Substitutions in a nanobody directed at a Streptomyces dehydratase

Target, a Streptomyces dehydratase or one domain of it: MGQVLGTSADHRIDQERVDAFARVTGDDQWIHVDPGRARAAGGTIVHGHLLLSLIPVMSTEAFTVTDAVRTVNHRLDGVRFRAPVPTGEGVRGRFRLTGARPRVRDWYELVLGVEIELLDGPVVCRAVQTYLCALRT

Starting nanobody: QVKLQESGGGLVQPGGSLRLSCASSVPVTEMVKMGWYRQAPGKQRELVAGILRNGSTNYADSVKGRFTISRDDAKNTVFLQMNSLTTEDTAVYYCNAGRFWGGVQLQYWGQGTQVTVSS

Predicted complex (target, then binder):
């Protein structure tokens, strides 16, 4: 049905965060970590994978499954990066429920359409996040 | 083992006030979010108020302007100040928290505290 579950808090991604992500992942391409060289291209940009890495915290901010005691990252599908995110900009995630079905025993599968957008628009990344939720009564 | 302990519930007259507390056995700064839910007999548990790690808050429409959620990191406690109470606020109030631990997202609930608004 595509029902909107919620929207995350705003997340500002400054150069310090980009640099930390580059150090952790080893993705230190000049367009992310070299402001001087990137100046000709309009400044540094946020890693696409950094945006994806925000989905767990954004989903936690955006909605709660009241019956779930544990939520496990299961799949990430259909990722499309639609526009670069300049370093220093803020983003937020919008989550839509597109599927929910029982799995084994007390687990459920939740399928979420995810749109990550700049605070002023537009959408910069789309993905489909699947979680497995352990339920408790 | 994370434990959430609610307190501050009780019997109050319409128009009165109560302040609920939720003490956490681990630092509240480790929580991505915390909040209060309530459940009246025969109804589904519903969100009342939430607070995110960054301090952002959200409220159910039915309590906006009357209820305030806050967090005291030094005391590892989340509060719900409830003003201008009505009989429709009668419910068991539950503290809720979410965090990441051991590679998973975990959610915790307190045992609940009864709030009864009756004239």
């Amino acid at each position: 049905m595509g029902q909107v579950l919620g929207t995350s808090a705003d997340h500002r991604i400054d150069q310090e965060r980009v640099d930390a992500f580059a150090r952790v992942t080893g993705d230190d391409q000049w367009i992310h970590v070299d402001p001087g060289r990137a100046r000709a291209a309009g400044g540094t940009i946020v890693h696409g994978h950094l945006l994806l890495s925000l989905i767990p915290v954004m989903s936690t901010e955006a909605f709660t499954v009241t019956d779930a005691v544990r939520t496990v990252n299961h799949r990430l599908d259909g990722v499309r990066f639609r526009a670069p995110v300049p370093t220093g900009e803020g983003v937020r995630g919008r989550f839509r429920l597109t599927g929910a079905r029982p799995r084994v025993r007390d687990w459920y599968e939740l399928v979420l359409g995810v749109e990550i957008e700049l605070l002023d628009g537009p959408v910069v990344c789309r993905a489909v996040q699947t979680y497995l939720c352990a339920l408790r009564t | 083992q994370v434990k959430l302990q609610e307190s501050g519930g009780g019997l109050v007259q319409p128009g009165g006030s109560l302040r609920l507390s939720c003490a956490s056995s681990v630092p509240v700064t480790e929580m991505v979010k915390m909040g209060w839910y309530r459940q009246a007999p025969g109804k589904q548990r519903e969100l009342v108020a939430g607070i995110l790690r960054n301090g952002s808050t959200n409220y159910a429409d039915s309590v906006k302007g009357r209820f305030t959620i806050s967090r005291d990191d030094a005391k590892n406690t989340v509060f719900l100040q409830m003003n201008s109470l009505t009989t429709e606020d009668t419910a068991v109030y539950y503290c809720n928290a979410g965090r990441f631990w051991g590679g998973v997202q975990l959610q915790y609930w307190g045992q609940g505290t009864q709030v009864t608004v009756s004239s």

The target site comprised a helical stretch from Pro56 to Glu61, a loop from Phe63 to Ala68, and strand residues Val69 to Val72 and Tyr131. Both chains are numbered sequentially, without an antibody scheme, and all substitutions were in the nanobody. Structures and binding effects alike, however plausible, were computed rather than measured. Each mutant was built on and compared with the best design so far, the incumbent.

The first mutant was p.Lys33Glu + p.Leu52Ile + p.Asn54Asp + p.Leu106Gln. Lys33 in CDR1 had hydrogen-bonded to target Thr64 and the backbone of target Thr60 and Phe63. In CDR2, Leu52 had rested on target Glu61 and Asn54 had grazed target Ala9 and Asp10, while Leu106 in CDR3 had lain against target Arg70. Predicted affinity decreased sharply, and no reliable binding geometry emerged. Reversing the charge beside backbone carbonyls was a plausible cause, though not an isolated one.

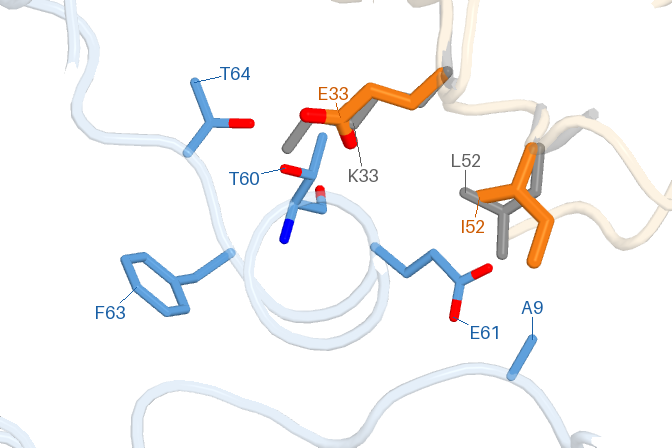
Substitutions p.Lys33Glu + p.Leu52Ile overlaid on the incumbent's pose, with old side chains gray, new ones orange, and target Ala9, Thr60, Glu61, Phe63 and Thr64 blue. Dashes in these pictures mark polar contacts in a single prediction; the description keeps to bonds found in a majority of the models.

In CDR3, p.Val104Glu replaced a valine that had packed against target Val72. The modelled interaction got weaker, and the nanobody's placement became uncertain. A carboxylate was probably a poor partner for that nonpolar side chain.

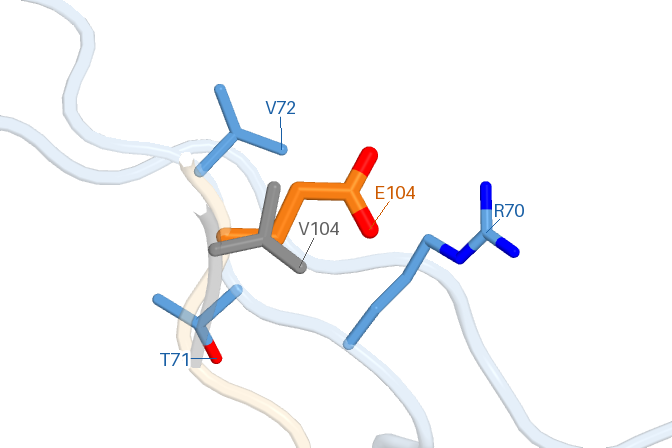
Substitution p.Val104Glu beside target Arg70, Thr71 and Val72.

Mutant p.Gln105Ser shortened a CDR3 residue that had hydrogen-bonded to target Thr60 and Tyr131, and had both packed against and paired backbones with target Thr71. It was predicted to be deleterious. No dependable pose was found, but serine presumably lacked the reach for glutamine's side-chain bonds.

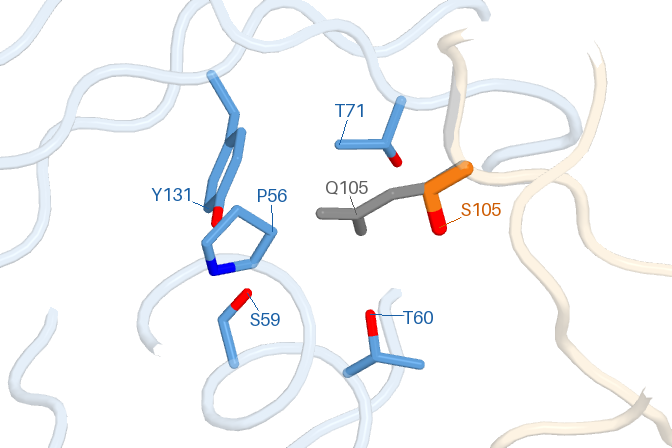
Substitution p.Gln105Ser with target Thr60, Thr71 and Tyr131.

With p.Phe100Ile, a branched aliphatic group replaced a CDR3 ring that had lain on target Pro56 and Val57. Predicted affinity increased, and the mutant became the incumbent. Isoleucine kept both contacts and may have fitted this nonpolar helical patch more easily. Elsewhere, nanobody Gln105 gained a hydrogen bond to target Ser59, while nanobody Tyr37 and Val104 lost their packing against target Thr66 and Val72, respectively.

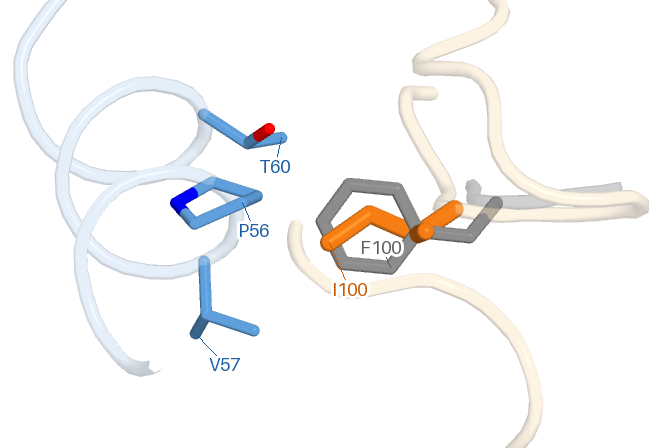
Substitution p.Phe100Ile against target Pro56, Val57 and Thr60.

Next, p.Gly98Asn added a side chain where CDR3 had only brushed target Thr60. This was predicted to be beneficial and was carried forward. Asparagine itself merely grazed target Thr60 and Thr64, but nanobody Gln107 gained a hydrogen bond to the backbone of target Thr66, while Lys33 stopped packing against target Thr60. The benefit may have been indirect, arising from the conformation of CDR3.

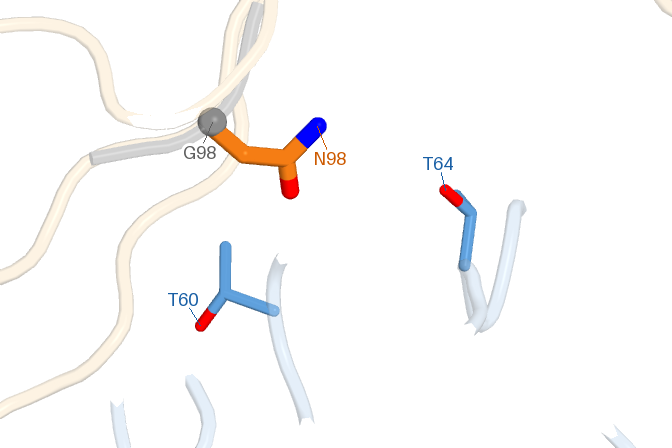
Substitution p.Gly98Asn near target Thr60 and Thr64.

Mutant p.Glu30Asp + p.Asn54Ser + p.Ser56Lys + p.Trp101Lys spanned all three CDRs. Asn54 had lightly touched target Ala9, and the others had made no lasting contact. The modelled interaction got stronger, and all four substitutions were retained. Nanobody Lys56 now brushed target Ala9, which Leu52 also packed against, while the other new residues had no steady partner. These small shifts did not clearly explain the gain, and no single substitution could be credited.

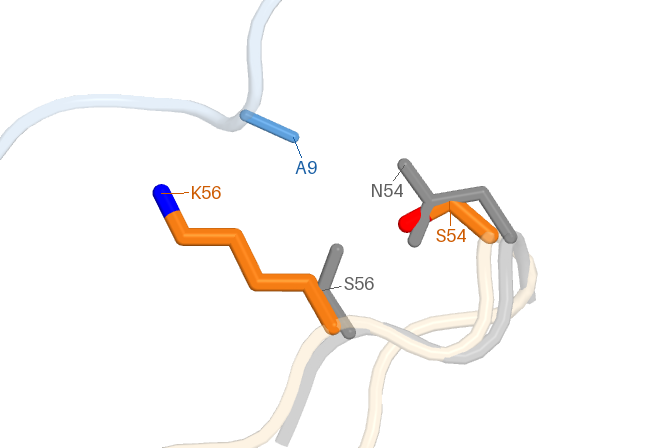
Substitutions p.Asn54Ser + p.Ser56Lys near target Ala9.

Substitution p.Asn98Asp put a charge on the residue that had skimmed target Thr60 and Thr64. Predicted affinity decreased, so asparagine stayed. Aspartate packed against target Thr60 and hydrogen-bonded to target Thr64, but nanobody Gln107 and framework Trp109 lost their bonds to the backbone of target Thr66. Those losses, perhaps with the cost of desolvating a carboxylate, apparently outweighed the new contacts.

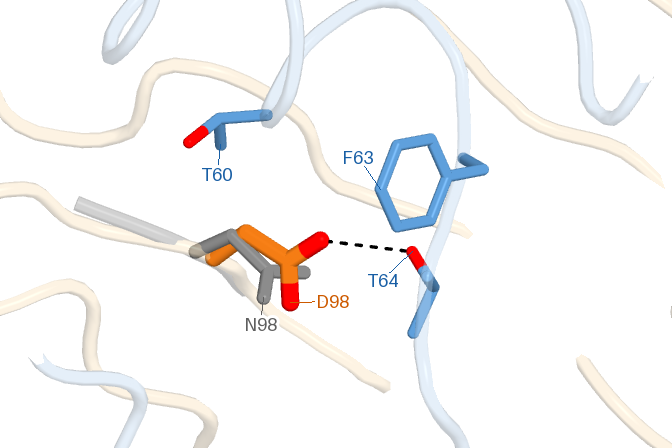
Substitution p.Asn98Asp with target Thr60, Phe63 and Thr64.

In p.Val32Ala + p.Ile100Val + p.Gln105Asn + p.Leu106Ile, each side chain kept its chemical class. Val32 in CDR1 had touched target Thr60, Ile100 target Pro56 and Val57, Gln105 target Thr60, Thr71 and Tyr131, and Leu106 target Arg70. The combination was predicted to be strongly deleterious and could not be placed reliably. Shortening three side chains together probably left gaps and hydrogen bonds out of reach.

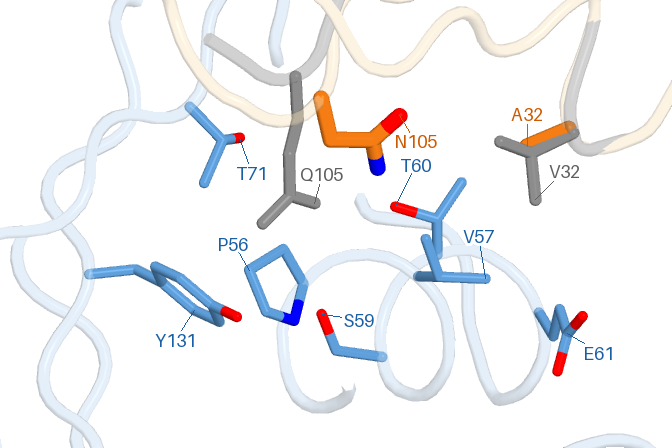
Substitutions p.Val32Ala + p.Gln105Asn overlaid on the incumbent's pose, with target Val57, Thr60, Thr71 and Tyr131.

Mutant p.Leu52Phe enlarged the CDR2 residue lying against target Ala9 and Glu61. The modelled interaction got weaker. Phenylalanine kept both partners, and nanobody Lys33 regained packing against target Thr60, so the contacts did not account for the decline.

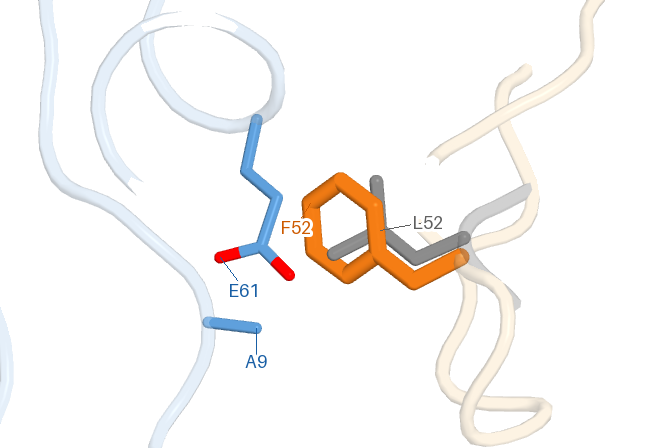
Substitution p.Leu52Phe beside target Ala9 and Glu61.

The next mutant was p.Val32Tyr + p.Lys33Leu + p.Lys56Val + p.Gln105Thr. Nanobody Val32 had met target Thr60 and Lys56 had grazed target Ala9, while Lys33 had bonded to target Thr60, Phe63 and Thr64, and Gln105 to target Thr60 and Tyr131. A large decrease in predicted affinity followed, with no well-defined complex. Leucine could not make lysine's side-chain hydrogen bonds, although the bulky tyrosine or short threonine may also have contributed.

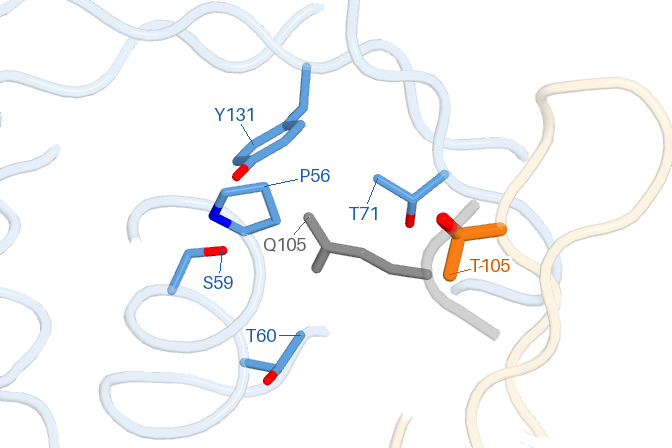
Substitution p.Gln105Thr with target Thr60, Thr71 and Tyr131.

Substitution p.Leu52Lys introduced a positive charge where leucine had contacted target Ala9 and Glu61. The modelled interaction got much weaker, and the binding mode was unresolved. A nearby glutamate thus did not guarantee a useful salt bridge. Together with the phenylalanine result, this suggested a preference for a nonpolar side chain of moderate size.

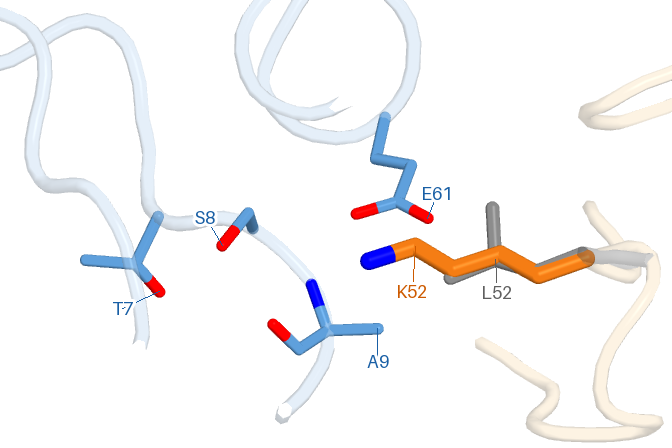
Substitution p.Leu52Lys overlaid on the incumbent's pose, near target Thr7, Ser8, Ala9 and Glu61.

In p.Val32Ile + p.Lys56Arg + p.Leu106Met + p.Gln107Leu, the first three residues had touched target Thr60, Ala9 and Arg70, respectively. Gln107 in CDR3 had hydrogen-bonded to the backbone of target Val65, Thr66 and Ala68 and paired backbones with target Val69. The set was predicted to be about neutral and was not adopted. Ile32 additionally reached target Val57 and Glu61, Arg56 bonded to the backbone of target Ser8, and Met106 stayed on target Arg70. Leu107 kept the backbone pairing but traded side-chain bonds for packing against target Thr64, Thr66 and Val69. Gains and losses may have cancelled.

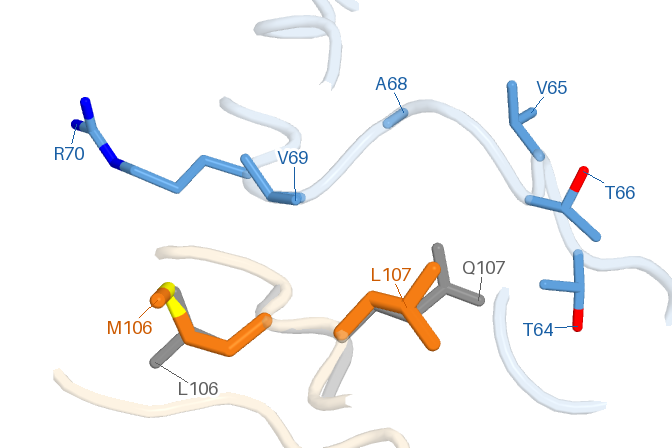
Substitutions p.Leu106Met + p.Gln107Leu with target Thr64, Thr66, Val69 and Arg70.

Mutant p.Val104Asp + p.Gln105Met + p.Leu106Thr + p.Gln107Gly altered the CDR3 segment that had run along target Val69 to Val72, its glutamines bonding to the target's Thr60, Tyr131 and loop backbone. Predicted affinity decreased greatly. Asp104 formed a salt bridge with target Arg70 and bonded to the backbone of target Asn73, and Met105 packed broadly but lacked glutamine's side-chain bonds. Thr106 and Gly107 only skimmed target Val69, and nanobody Trp109 lost its bond to target Thr66. The new contacts seemingly could not offset the lost hydrogen bonds and packing.

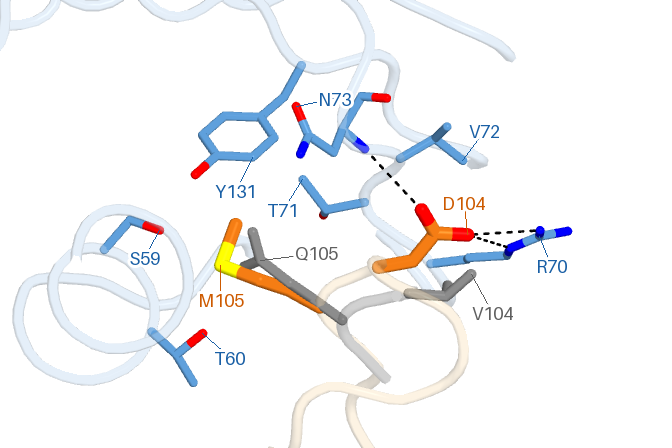
Substitutions p.Val104Asp + p.Gln105Met with target Thr60, Arg70 to Asn73 and Tyr131.

With p.Lys33Asn + p.Lys56Phe + p.Gln105Leu + p.Leu106Met, the changes fell on the hydrogen-bond partners of target Thr60, Phe63, Thr64 and Tyr131, and on residues that had touched target Ala9 and Arg70. The mutant was predicted to be highly deleterious, and its orientation was left in doubt. Loss of the long polar side chains at nanobody positions 33 and 105 was a likely explanation.

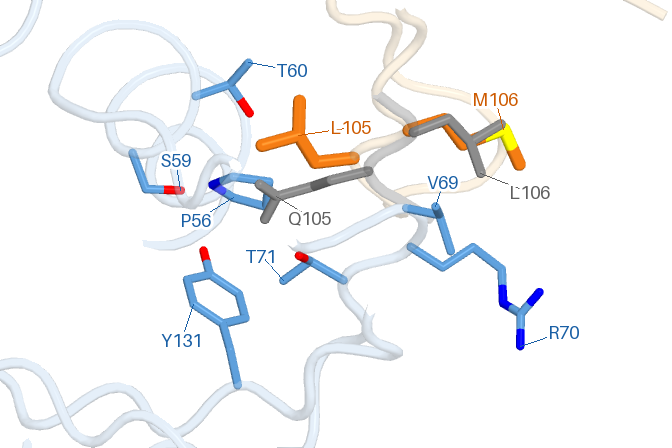
Substitutions p.Gln105Leu + p.Leu106Met overlaid on the incumbent's pose, with target Thr60, Arg70, Thr71 and Tyr131.

Mutant p.Lys33Gln + p.Leu52Trp + p.Gln105Leu + p.Gln107Asn replaced the leucine on target Ala9 and Glu61, along with three residues that had hydrogen-bonded across the target's helix, loop and strands. The modelled interaction got far weaker, and no trustworthy arrangement was obtained. Disrupted hydrogen bonding and crowding by tryptophan were both possible, but could not be separated.

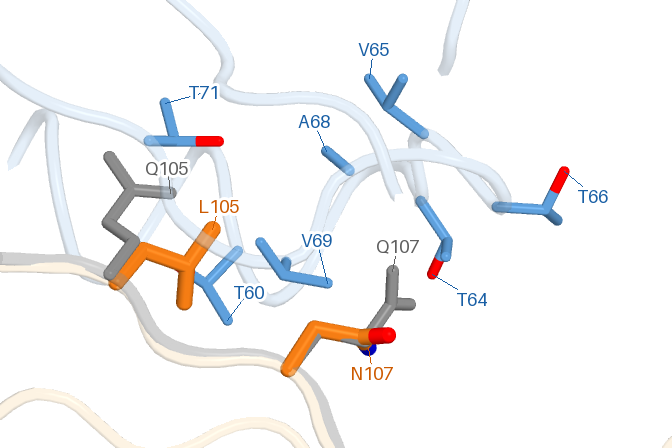
Substitutions p.Gln105Leu + p.Gln107Asn overlaid on the incumbent's pose, with target Thr60, Val65, Thr66, Ala68, Val69 and Thr71.

The best design overall carried p.Glu30Asp + p.Asn54Ser + p.Ser56Lys + p.Gly98Asn + p.Phe100Ile + p.Trp101Lys. Its predicted affinity was far above that of the starting nanobody, and its interface was modelled with confidence.

Final nanobody: QVKLQESGGGLVQPGGSLRLSCASSVPVTDMVKMGWYRQAPGKQRELVAGILRSGKTNYADSVKGRFTISRDDAKNTVFLQMNSLTTEDTAVYYCNANRIKGGVQLQYWGQGTQVTVSS

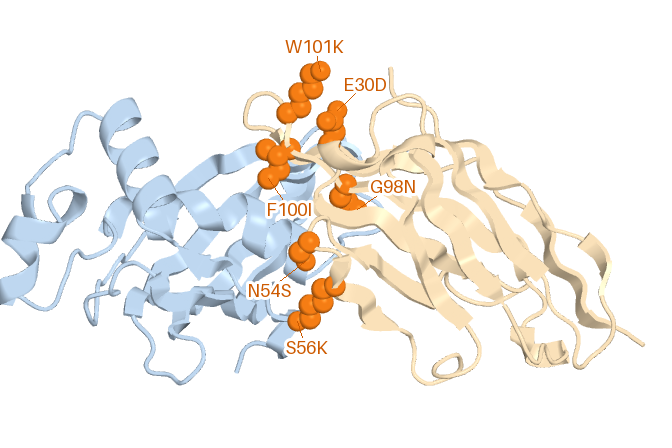
The whole final complex, with the target pale blue, the nanobody pale orange and side chains that differ from the start as orange spheres.

The predictions favored a binder that paired its CDR3 backbone with target Val69 and Thr71 and offered long hydrogen-bonding side chains: Gln105 toward target Thr60 and Tyr131, and Lys33, which was only varied in combination, toward the target's helix and loop. Nanobody Gln107, Tyr37 and Trp109 also bonded to that loop, although leucine at 107 was tolerated in one combination. Around these, the predictions favored medium-sized aliphatic groups at nanobody positions 32, 52, 100, 104 and 106, and neutral asparagine at 98. They argued against shortening Gln105, against phenylalanine at 52 or 100, and against lysine at 52, aspartate at 98 or glutamate at 104, even where a new polar contact seemed within reach.